# Nanobody design against a MIP18 family-like protein

The target is a MIP18 family-like domain-containing protein from unclassified Candidatus Peregrinibacteria.

Target sequence: MARKHAKKQGSAKYWKELNKVVDPELNIGIVDLGLIYSIKIKDKNAVVTMTLTSPTCPMANLIIEQIENRMRTFTNLKNVQIEVVWDPPWDKSMINPEIREIMFGF

Starting nanobody, numbered sequentially along the chain: QVQLVESGGGLVRTGGSLRLSCAASGSTVSNLARKWYRQAPGLQREWIATIGSRGPNTYASSVEGRFTGSRENEETVYLYLNNLEPEDTAVYYCEVRDYQSLTSYWGQGTQVTVSS

The two are predicted to dock like this:
């Protein structure tokens, strides 16, 4: 069965860079964790649509600051907006299957 | 209960400098990243700088090299505006966004006017 996380859109460089941000509790890159739903670039404006593992995630502000900082290393971007959404809600099936098997055995 | 107040705007000639300040009150948000925006009449609000909490400061390409941010303490950040040009004329705002509560807090803005 295909993974439930959204198919990557746009240049792979943005997805690769964002995966360097890790969830500090799980120590998994946030792209591998399935937290990034889309990255859209229009007229040098980036919108990153993402979620968190729960609405009460205590590390949300730290994670998102790291995401913004990494996106701003791309000098072709004028603005970066982070949009946090709860629909669809995250679940463990969104984790990269390779990582899920290694870390959780399923 | 969170309140942000910008100050330091004014009228300055081309080539001049100003220091803007943004004071935030509220224990849960004062140590978060502080963002600077500006809005010229009839235009959309534009991000220009982020003063990081634990990361580096970042700047829009339109102001990089001319504007410099610093954090004095958890409550107060500055934005130093150097080599000002007429197109820098705008109301300057600071924001803090708490992603835990999905709430943005904004100041009232401070006017910067650059004369030729």
């Amino acid at each position: 069965m295909a993974r439930k996380h959204a198919k990557k859109q746009g240049s792979a460089k943005y997805w690769k860079e964002l995966n360097k941000v890790v969830d500090p509790e799980l120590n998994i890159g946030i792209v591998d964790l399935g937290l990034i739903y889309s990255i859209k670039i229009k007229d040098k404006n980036a919108v990153v649509t993402m979620t968190l593992t729960s609405p009460t995630c205590p590390m949300a502000n730290l994670i998102i600051e790291q995401i913004e900082n990494r996106m701003r290393t791309f000098t072709n971007l004028k603005n970066v907006q982070i949009e946090v959404v709860w629909d669809p809600p995250w679940d463990k099936s969104m984790i990269n299957p390779e990582i899920r098997e290694i870390m959780f055995g399923f | 209960q969170v309140q942000l107040v910008e100050s330091g705007g004014g009228l300055v000639r081309t080539g001049g400098s100003l220091r803007l300040s943004c004071a935030a009150s509220g224990s849960t948000v004062s140590n978060l990243a502080r963002k600077w925006y500006r809005q010229a009449p009839g235009l959309q609000r534009e991000w220009i700088a982020t003063i990081g909490s634990r990361g580096p400061n970042t700047y829009a390409s339109s102001v990089e090299g001319r504007f410099t941010g610093s954090r004095e303490n958890e409550e107060t950040v500055y934005l130093y505006l150097n080599n000002l040009e007429p197109e820098d004329t705008a109301v300057y705002y600071c924001e803090v966004r708490d992603y835990q509560s999905l709430t943005s807090y904004w100041g009232q803005g401070t006017q910067v006017t650059v004369s030729s």

Every structure and outcome here comes from computation, not from an assay.

Step 1. Leu32→Ile/Arg97→Lys/Asp98→Ile changes the binder around target Asn61, which Leu32 in CDR1 rests against, Arg97 in CDR3 grazes and Asp98 hydrogen-bonds. The predicted effect on binding, judged against the starting design, is a large reduction. No reliable pose emerges. Isoleucine cannot replace the aspartate's hydrogen bond, which may contribute, but the swaps cannot be separated.

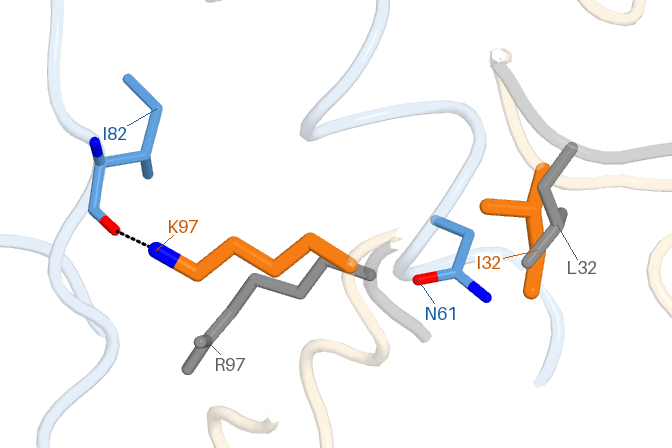
Leu32→Ile/Arg97→Lys near target Asn61 and Ile82, with old side chains gray, new ones orange and target residues blue. Each close-up shows one of several predicted models, with close polar atoms joined by dashes; the text goes by what most predictions agree on, which may be fewer bonds.

Step 2. Lys35→Trp/Ser53→Tyr/Gly55→Phe brings aromatics into CDR1 and CDR2. Binder Lys35 forms a salt bridge with target Glu68, Ser53 hydrogen-bonds target Glu65, and Gly55 brushes target Glu65 and Asn69. The modelled affinity falls far below that of the incumbent, still the starting design. The variant cannot be placed with confidence, plausibly because the rings remove polar pairings and crowd the target helix.

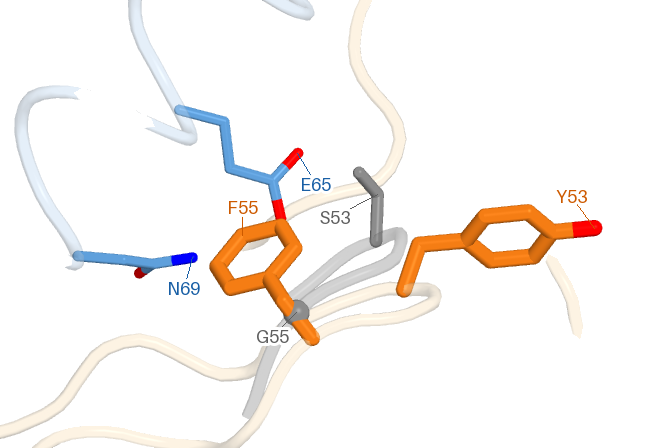
Gly55→Phe/Ser53→Tyr overlaid on the earlier pose, beside target Glu65 and Asn69.

Step 3. Leu32→Phe/Gly55→Ala/Leu102→Gln alters the binder leucines that lie against target Asn61 and Val84, respectively, and the glycine near target Glu65 and Asn69. With these swaps, affinity is expected to decrease. The new contacts are uncertain, though a polar glutamine may be a poorer partner than leucine for the target's valine.

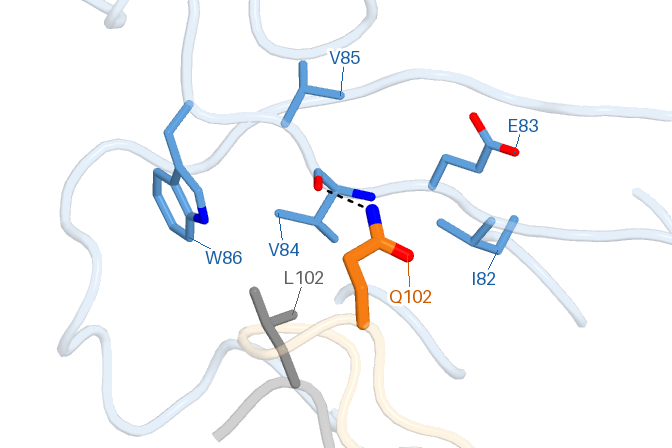
Leu102→Gln beside target residues Ile82 to Trp86.

Step 4. Leu32→Tyr/Asp98→Leu/Leu102→Ala replaces the binder's Leu32 and Asp98, both in contact with target Asn61, and Leu102, which leans on target Val84. The computed effect on binding is a large reduction, so the starting design remains the incumbent. No dependable pose is found. A lost hydrogen bond and a smaller hydrophobic surface could both play a part.

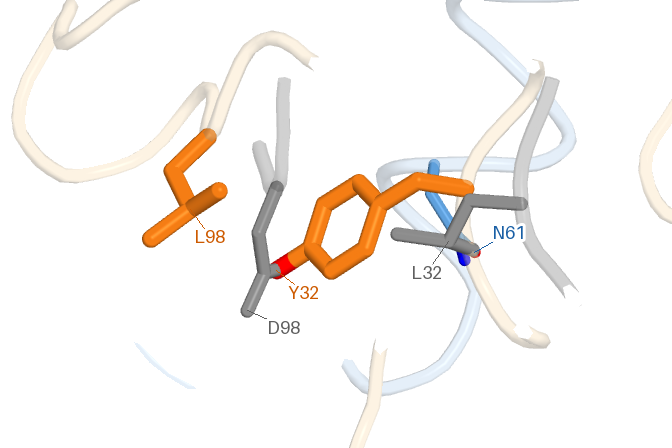
Leu32→Tyr/Asp98→Leu around target Asn61.

Step 5. Asn31→Gly/Arg54→Ile/Gly55→Val falls mostly in CDR2. Binder Asn31 has no lasting contact, Arg54 lies against target Leu62 with a backbone hydrogen bond to target Glu65, and Gly55 only skims the helix. The predicted affinity exceeds the incumbent's, and all three swaps are carried forward. Ile54 keeps the arginine's contacts and adds packing against target Glu65 and Gln66. Val55 makes a backbone hydrogen bond to target Glu65 and nestles against it, Gln66 and Asn69. These branched side chains probably cover the carbon-rich stems of the helix's polar residues, although no swap is tested alone.

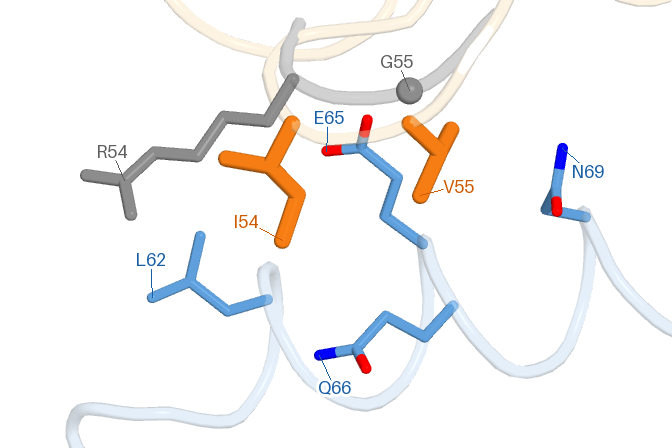
Arg54→Ile/Gly55→Val with target Leu62, Glu65, Gln66 and Asn69.

Step 6. The swaps are Leu32→Thr/Lys35→Asn/Tyr99→Met. Binder Leu32 touches target Asn61, and Lys35 pairs with target Glu68 while sitting near the like-charged target Arg72. Binder Tyr99 makes a backbone hydrogen bond to target Asn61 and covers the target's Ile64, Ile82 and Val84. Affinity is expected to drop sharply from the incumbent's. The pose is unresolved, suggesting that this combination gives up contacts without establishing replacements.

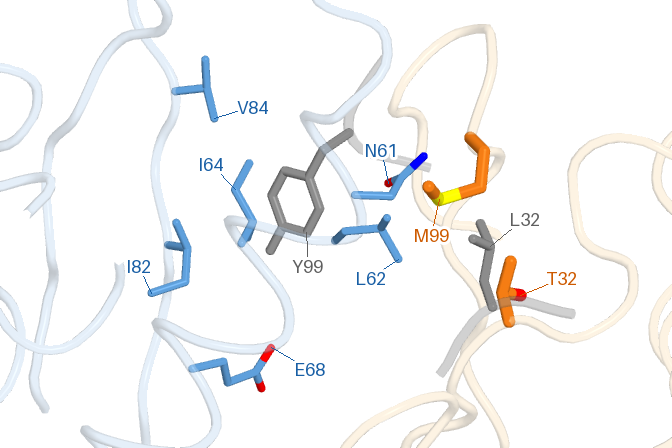
Tyr99→Met/Leu32→Thr overlaid on the earlier pose, near target Asn61, Ile64, Ile82 and Val84.

Step 7. In Ile54→Leu/Thr58→Glu/Leu102→Phe, the outgoing isoleucine lies across target Leu62, Glu65 and Gln66, the threonine grazes target Asn69 and Arg72, and the leucine meets target Val84. Judged against the incumbent, the predicted effect on binding is a large reduction. There is no trustworthy pose. Binder positions 54 and 102 stay hydrophobic, so altered shape or the added negative charge may be responsible.

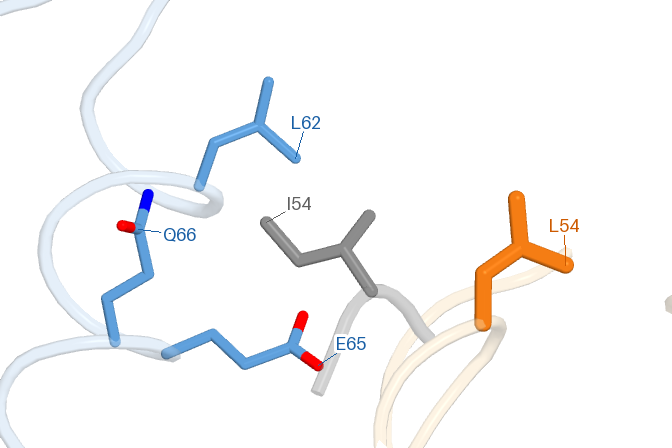
Ile54→Leu overlaid on the earlier pose, with target Leu62, Glu65 and Gln66.

Step 8. Pro56→Leu/Arg97→Ile/Tyr99→Asn spans CDR2 and CDR3. Binder Pro56 has a backbone hydrogen bond to target Asn69, Arg97 brushes target Asn61, and Tyr99 covers target Ile64, Ile82 and Val84. The computed affinity trails the incumbent's by a wide margin, with no clear placement. Removing proline may loosen CDR2, and asparagine offers little to a hydrophobic patch.

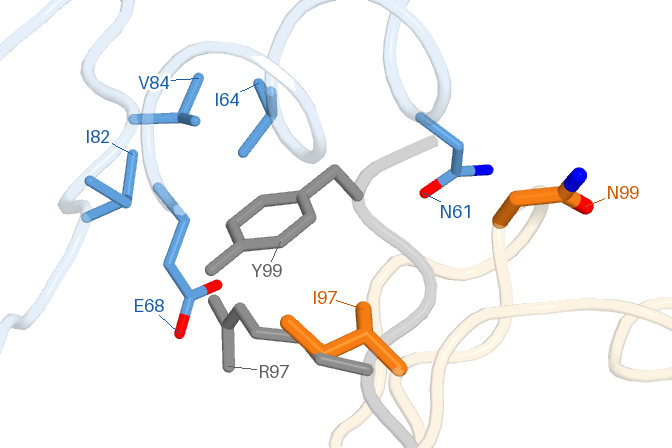
Tyr99→Asn/Arg97→Ile overlaid on the earlier pose, near target Asn61, Ile64, Ile82 and Val84.

Step 9. Leu32→Gly/Gly52→Leu/Ile54→Leu replaces a leucine on target Asn61, a glycine just reaching target Glu65, and the isoleucine on target Leu62, Glu65 and Gln66. Affinity is predicted to decrease greatly. The complex is too uncertain to read, but a leucine at binder position 52 may lack room beside the target's glutamate.

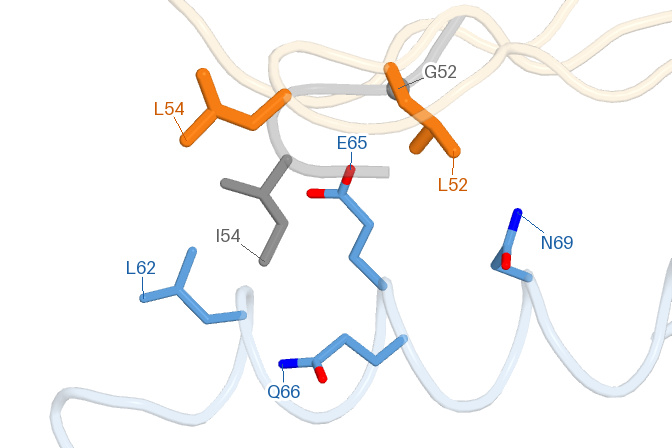
Ile54→Leu/Gly52→Leu overlaid on the earlier pose, with target Leu62, Glu65, Gln66 and Asn69.

Step 10. The swaps are Val55→Met/Thr58→Phe/Gln100→Val. Binder Val55 sits against target Glu65, Gln66 and Asn69, Thr58 skims target Asn69 and Arg72, and Gln100 hydrogen-bonds the backbone of target Cys57 and Pro58. The modelled effect on binding is a large reduction. No convincing pose results; the larger CDR2 residues may fit poorly, and valine cannot form glutamine's side-chain bonds.

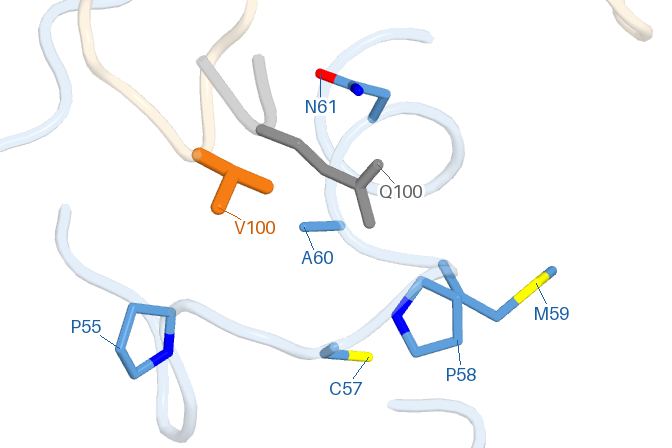
Gln100→Val near target Cys57, Pro58, Met59 and Asn61.

Step 11. Ser53→Arg/Val55→Leu/Tyr99→Gln changes the serine bonded to target Glu65, the valine on the same helix, and the tyrosine over target Ile64, Ile82 and Val84. The predicted affinity lags far behind the incumbent's. New contacts cannot be assigned, but arginine is probably too long to reproduce serine's close hydrogen bond, even though its charge complements glutamate.

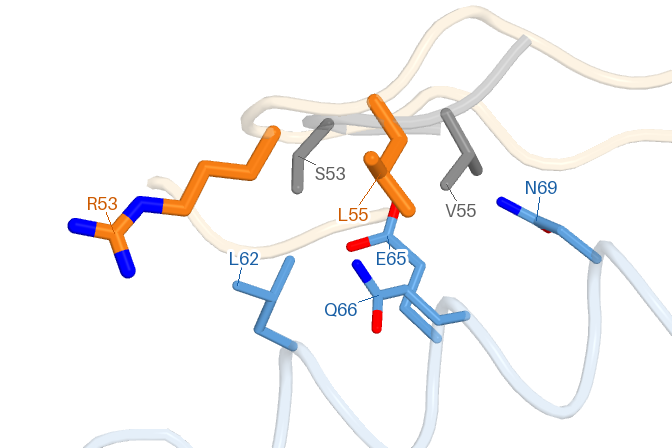
Val55→Leu/Ser53→Arg with target Leu62, Glu65, Gln66 and Asn69.

Step 12. Lys35→Asn/Tyr99→Met/Ser101→Thr replaces the lysine paired with target Glu68 and close to target Arg72, the tyrosine on target Asn61, Ile64, Ile82 and Val84, and a serine with no stable contact. Affinity is expected to increase, and this variant becomes the incumbent. The interface rearranges: binder Asn35 and Thr50 hydrogen-bond target Arg72, Met99 rests on target Asn61, and Thr101 remains free. Binder Arg97 takes over the salt bridge to target Glu68 and lies against target Ile64. In exchange, binder Leu32 and Asp98 lose their hold on target Asn61, and Gln100 its bond to target Cys57. The gain may come from relieving repulsion near target Arg72 while Glu68 still has a partner. Step 6 shares the swaps at 35 and 99, so their value appears to depend on binder position 32, 101 or both.

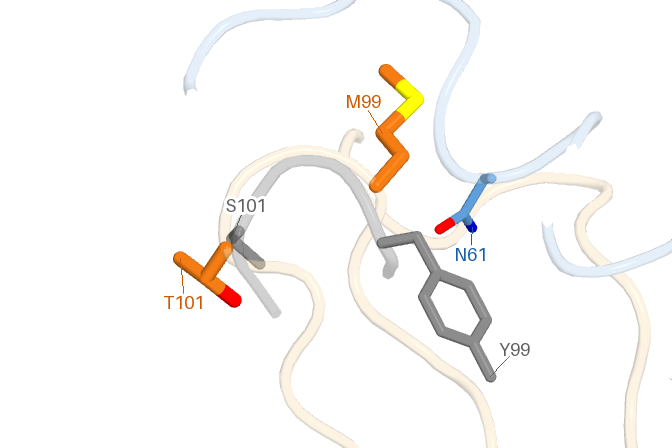
Tyr99→Met/Ser101→Thr near target Asn61, with the old binder overlaid on the new pose.

Step 13. In Asn35→Phe/Ile54→Thr/Asp98→Asn, the outgoing asparagine bonds to target Arg72, the isoleucine covers target Leu62, Glu65 and Gln66, and the aspartate only grazes target Asn61. The computed effect on binding, relative to the incumbent, is a large reduction. No reliable pose remains. Phenylalanine cannot keep the hydrogen bond and threonine offers less hydrophobic surface, either of which could matter.

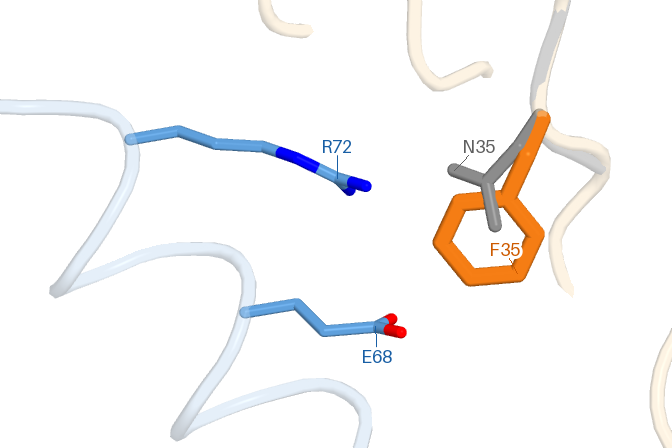
Asn35→Phe overlaid on the earlier pose, beside target Glu68 and Arg72.

Step 14. Thr28→Ser/Leu32→Thr/Thr103→Arg involves two binder threonines without lasting contacts and a leucine that now just brushes target Asn61. The modelled affinity exceeds the incumbent's, and the swaps are kept. Ser28 and Arg103 make no steady contact and Thr32 stays marginal, but binder Arg97 gains hydrogen bonds to the side chain and backbone of target Asn61. The benefit may be indirect, since the swapped residues' own contacts do not explain it. All the swaps of step 6 are now present, in a different context.

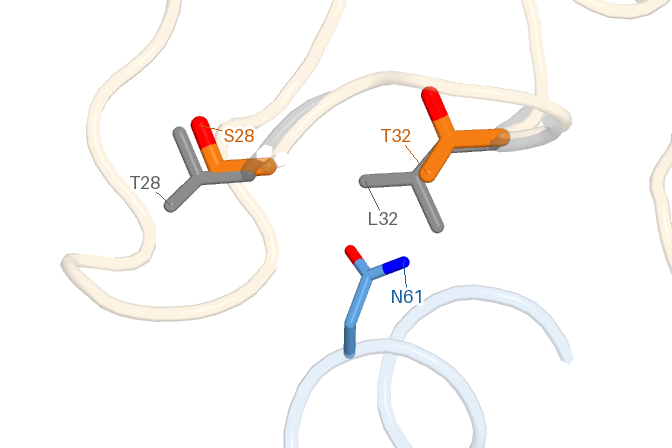
Leu32→Thr/Thr28→Ser with target Asn61.

Step 15. The swaps are Ser53→Gln/Pro56→Glu/Arg97→Tyr. Binder Ser53 bonds to target Glu65, Pro56 lightly touches target Asn69, and Arg97 engages target Asn61, Ile64 and Glu68. Affinity is predicted to fall steeply. The variant has no settled pose. Tyrosine cannot supply arginine's salt bridge, a likely cost alongside the changes in CDR2.

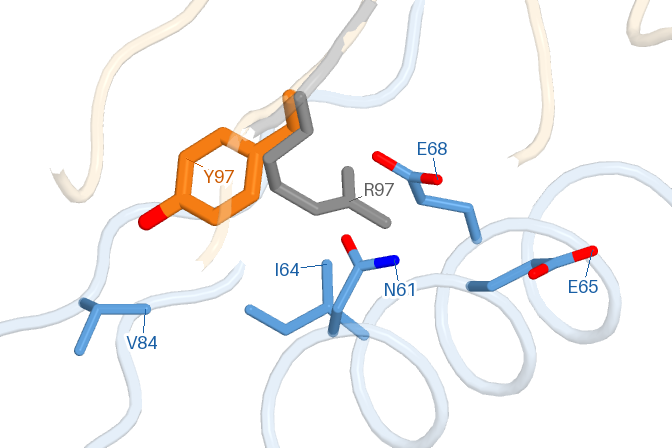
Arg97→Tyr overlaid on the earlier pose, near target Asn61, Ile64 and Glu68.

Step 16. Ser53→Asp/Val55→Ile/Pro56→Glu changes CDR2 where the serine bonds to target Glu65, the valine meets target Glu65, Gln66 and Asn69, and the proline skims that asparagine. The predicted effect on binding is a large reduction. Placement is uncertain, and the new carboxylates plausibly repel target Glu65.

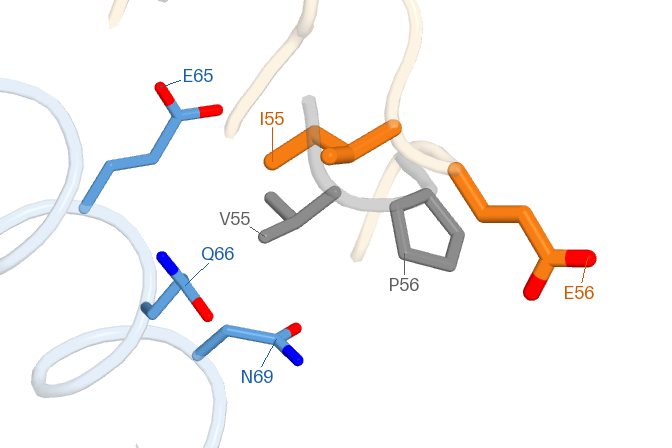
Val55→Ile/Pro56→Glu overlaid on the earlier pose, with target Glu65, Gln66 and Asn69.

Step 17. Thr50→Ala/Val55→Gln/Pro56→Leu replaces the threonine bonded to target Arg72, the valine on target Glu65, Gln66 and Asn69, and the proline at the edge of that patch. The computed affinity falls far short of the incumbent's. Ala50 hardly reaches target Arg72, and Gln55 and Leu56 hold no steady contact. Binder Ile54 also loses its packing on target Leu62 and its backbone bond to target Glu65, while framework Glu46 leaves target Lys78. This suggests that the swaps unseat neighbouring parts of the binder too.

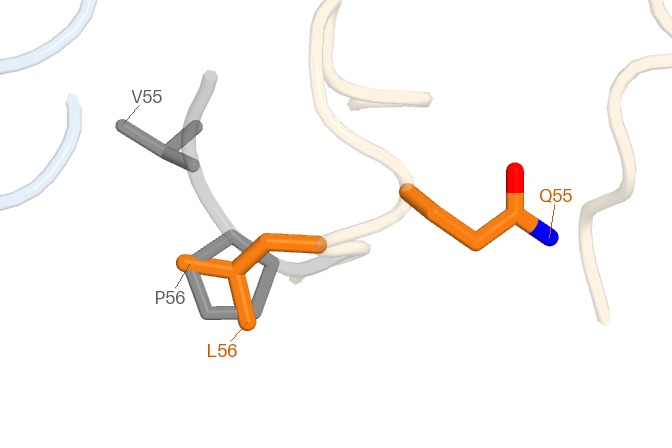
Val55→Gln/Pro56→Leu with the old binder overlaid on the new pose and no target residue near enough to draw.

Step 18. Ala33→Tyr/Ser53→Ile/Ile54→Lys centres on target Glu65, which binder Ala33 rests against, Ser53 hydrogen-bonds, and Ile54 covers along with target Leu62 and Gln66. Affinity is expected to decrease greatly, and the incumbent stands. No credible pose appears. Added bulk and the missing serine hydroxyl probably outweigh any attraction between lysine and glutamate.

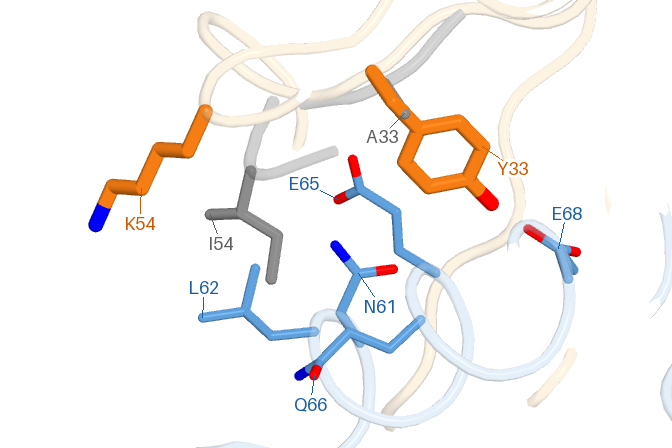
Ala33→Tyr/Ile54→Lys overlaid on the earlier pose, near target Leu62, Glu65 and Gln66.

The best design is that of step 14, which is predicted to bind far better than the start. It carries Thr28→Ser/Asn31→Gly/Leu32→Thr/Lys35→Asn/Arg54→Ile/Gly55→Val/Tyr99→Met/Ser101→Thr/Thr103→Arg.

Final sequence: QVQLVESGGGLVRTGGSLRLSCAASGSSVSGTARNWYRQAPGLQREWIATIGSIVPNTYASSVEGRFTGSRENEETVYLYLNNLEPEDTAVYYCEVRDMQTLRSYWGQGTQVTVSS

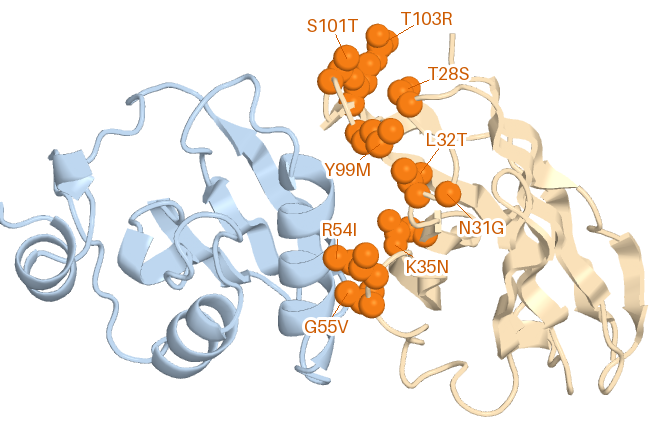
The final complex, with the target pale blue, the binder pale orange and side chains that differ from the start as orange spheres.

The predictions favor a binder that follows the target helix from Ala60 to Arg72. Around target Glu65, they favor small binder residues at 33 and 53, with serine supplying a hydrogen bond, and the branched hydrophobic pair Ile54 and Val55. Binder position 97 suits arginine, whose length and charge serve target Asn61, Ile64 and Glu68 together, with hydrophobic Met99 and Leu102 packing nearby. Opposite target Arg72, the preference is for neutral hydrogen-bonding partners, the binder's Asn35 and Thr50. Framework Trp47 also lies against that arginine, and binder residues 44 to 47 extend the interface to target Asn45, Lys78 and Asn79.

The predictions disfavor variants with aromatics at binder position 33 or 35, added acids in CDR2, or replacements for Ser53, Pro56 or Arg97. Even close relatives of Ile54 and Val55 appear only in variants predicted to bind much more weakly. Because swaps always come in groups, these are patterns across combinations, and positions 32, 35 and 99 in particular are best judged together with their neighbours.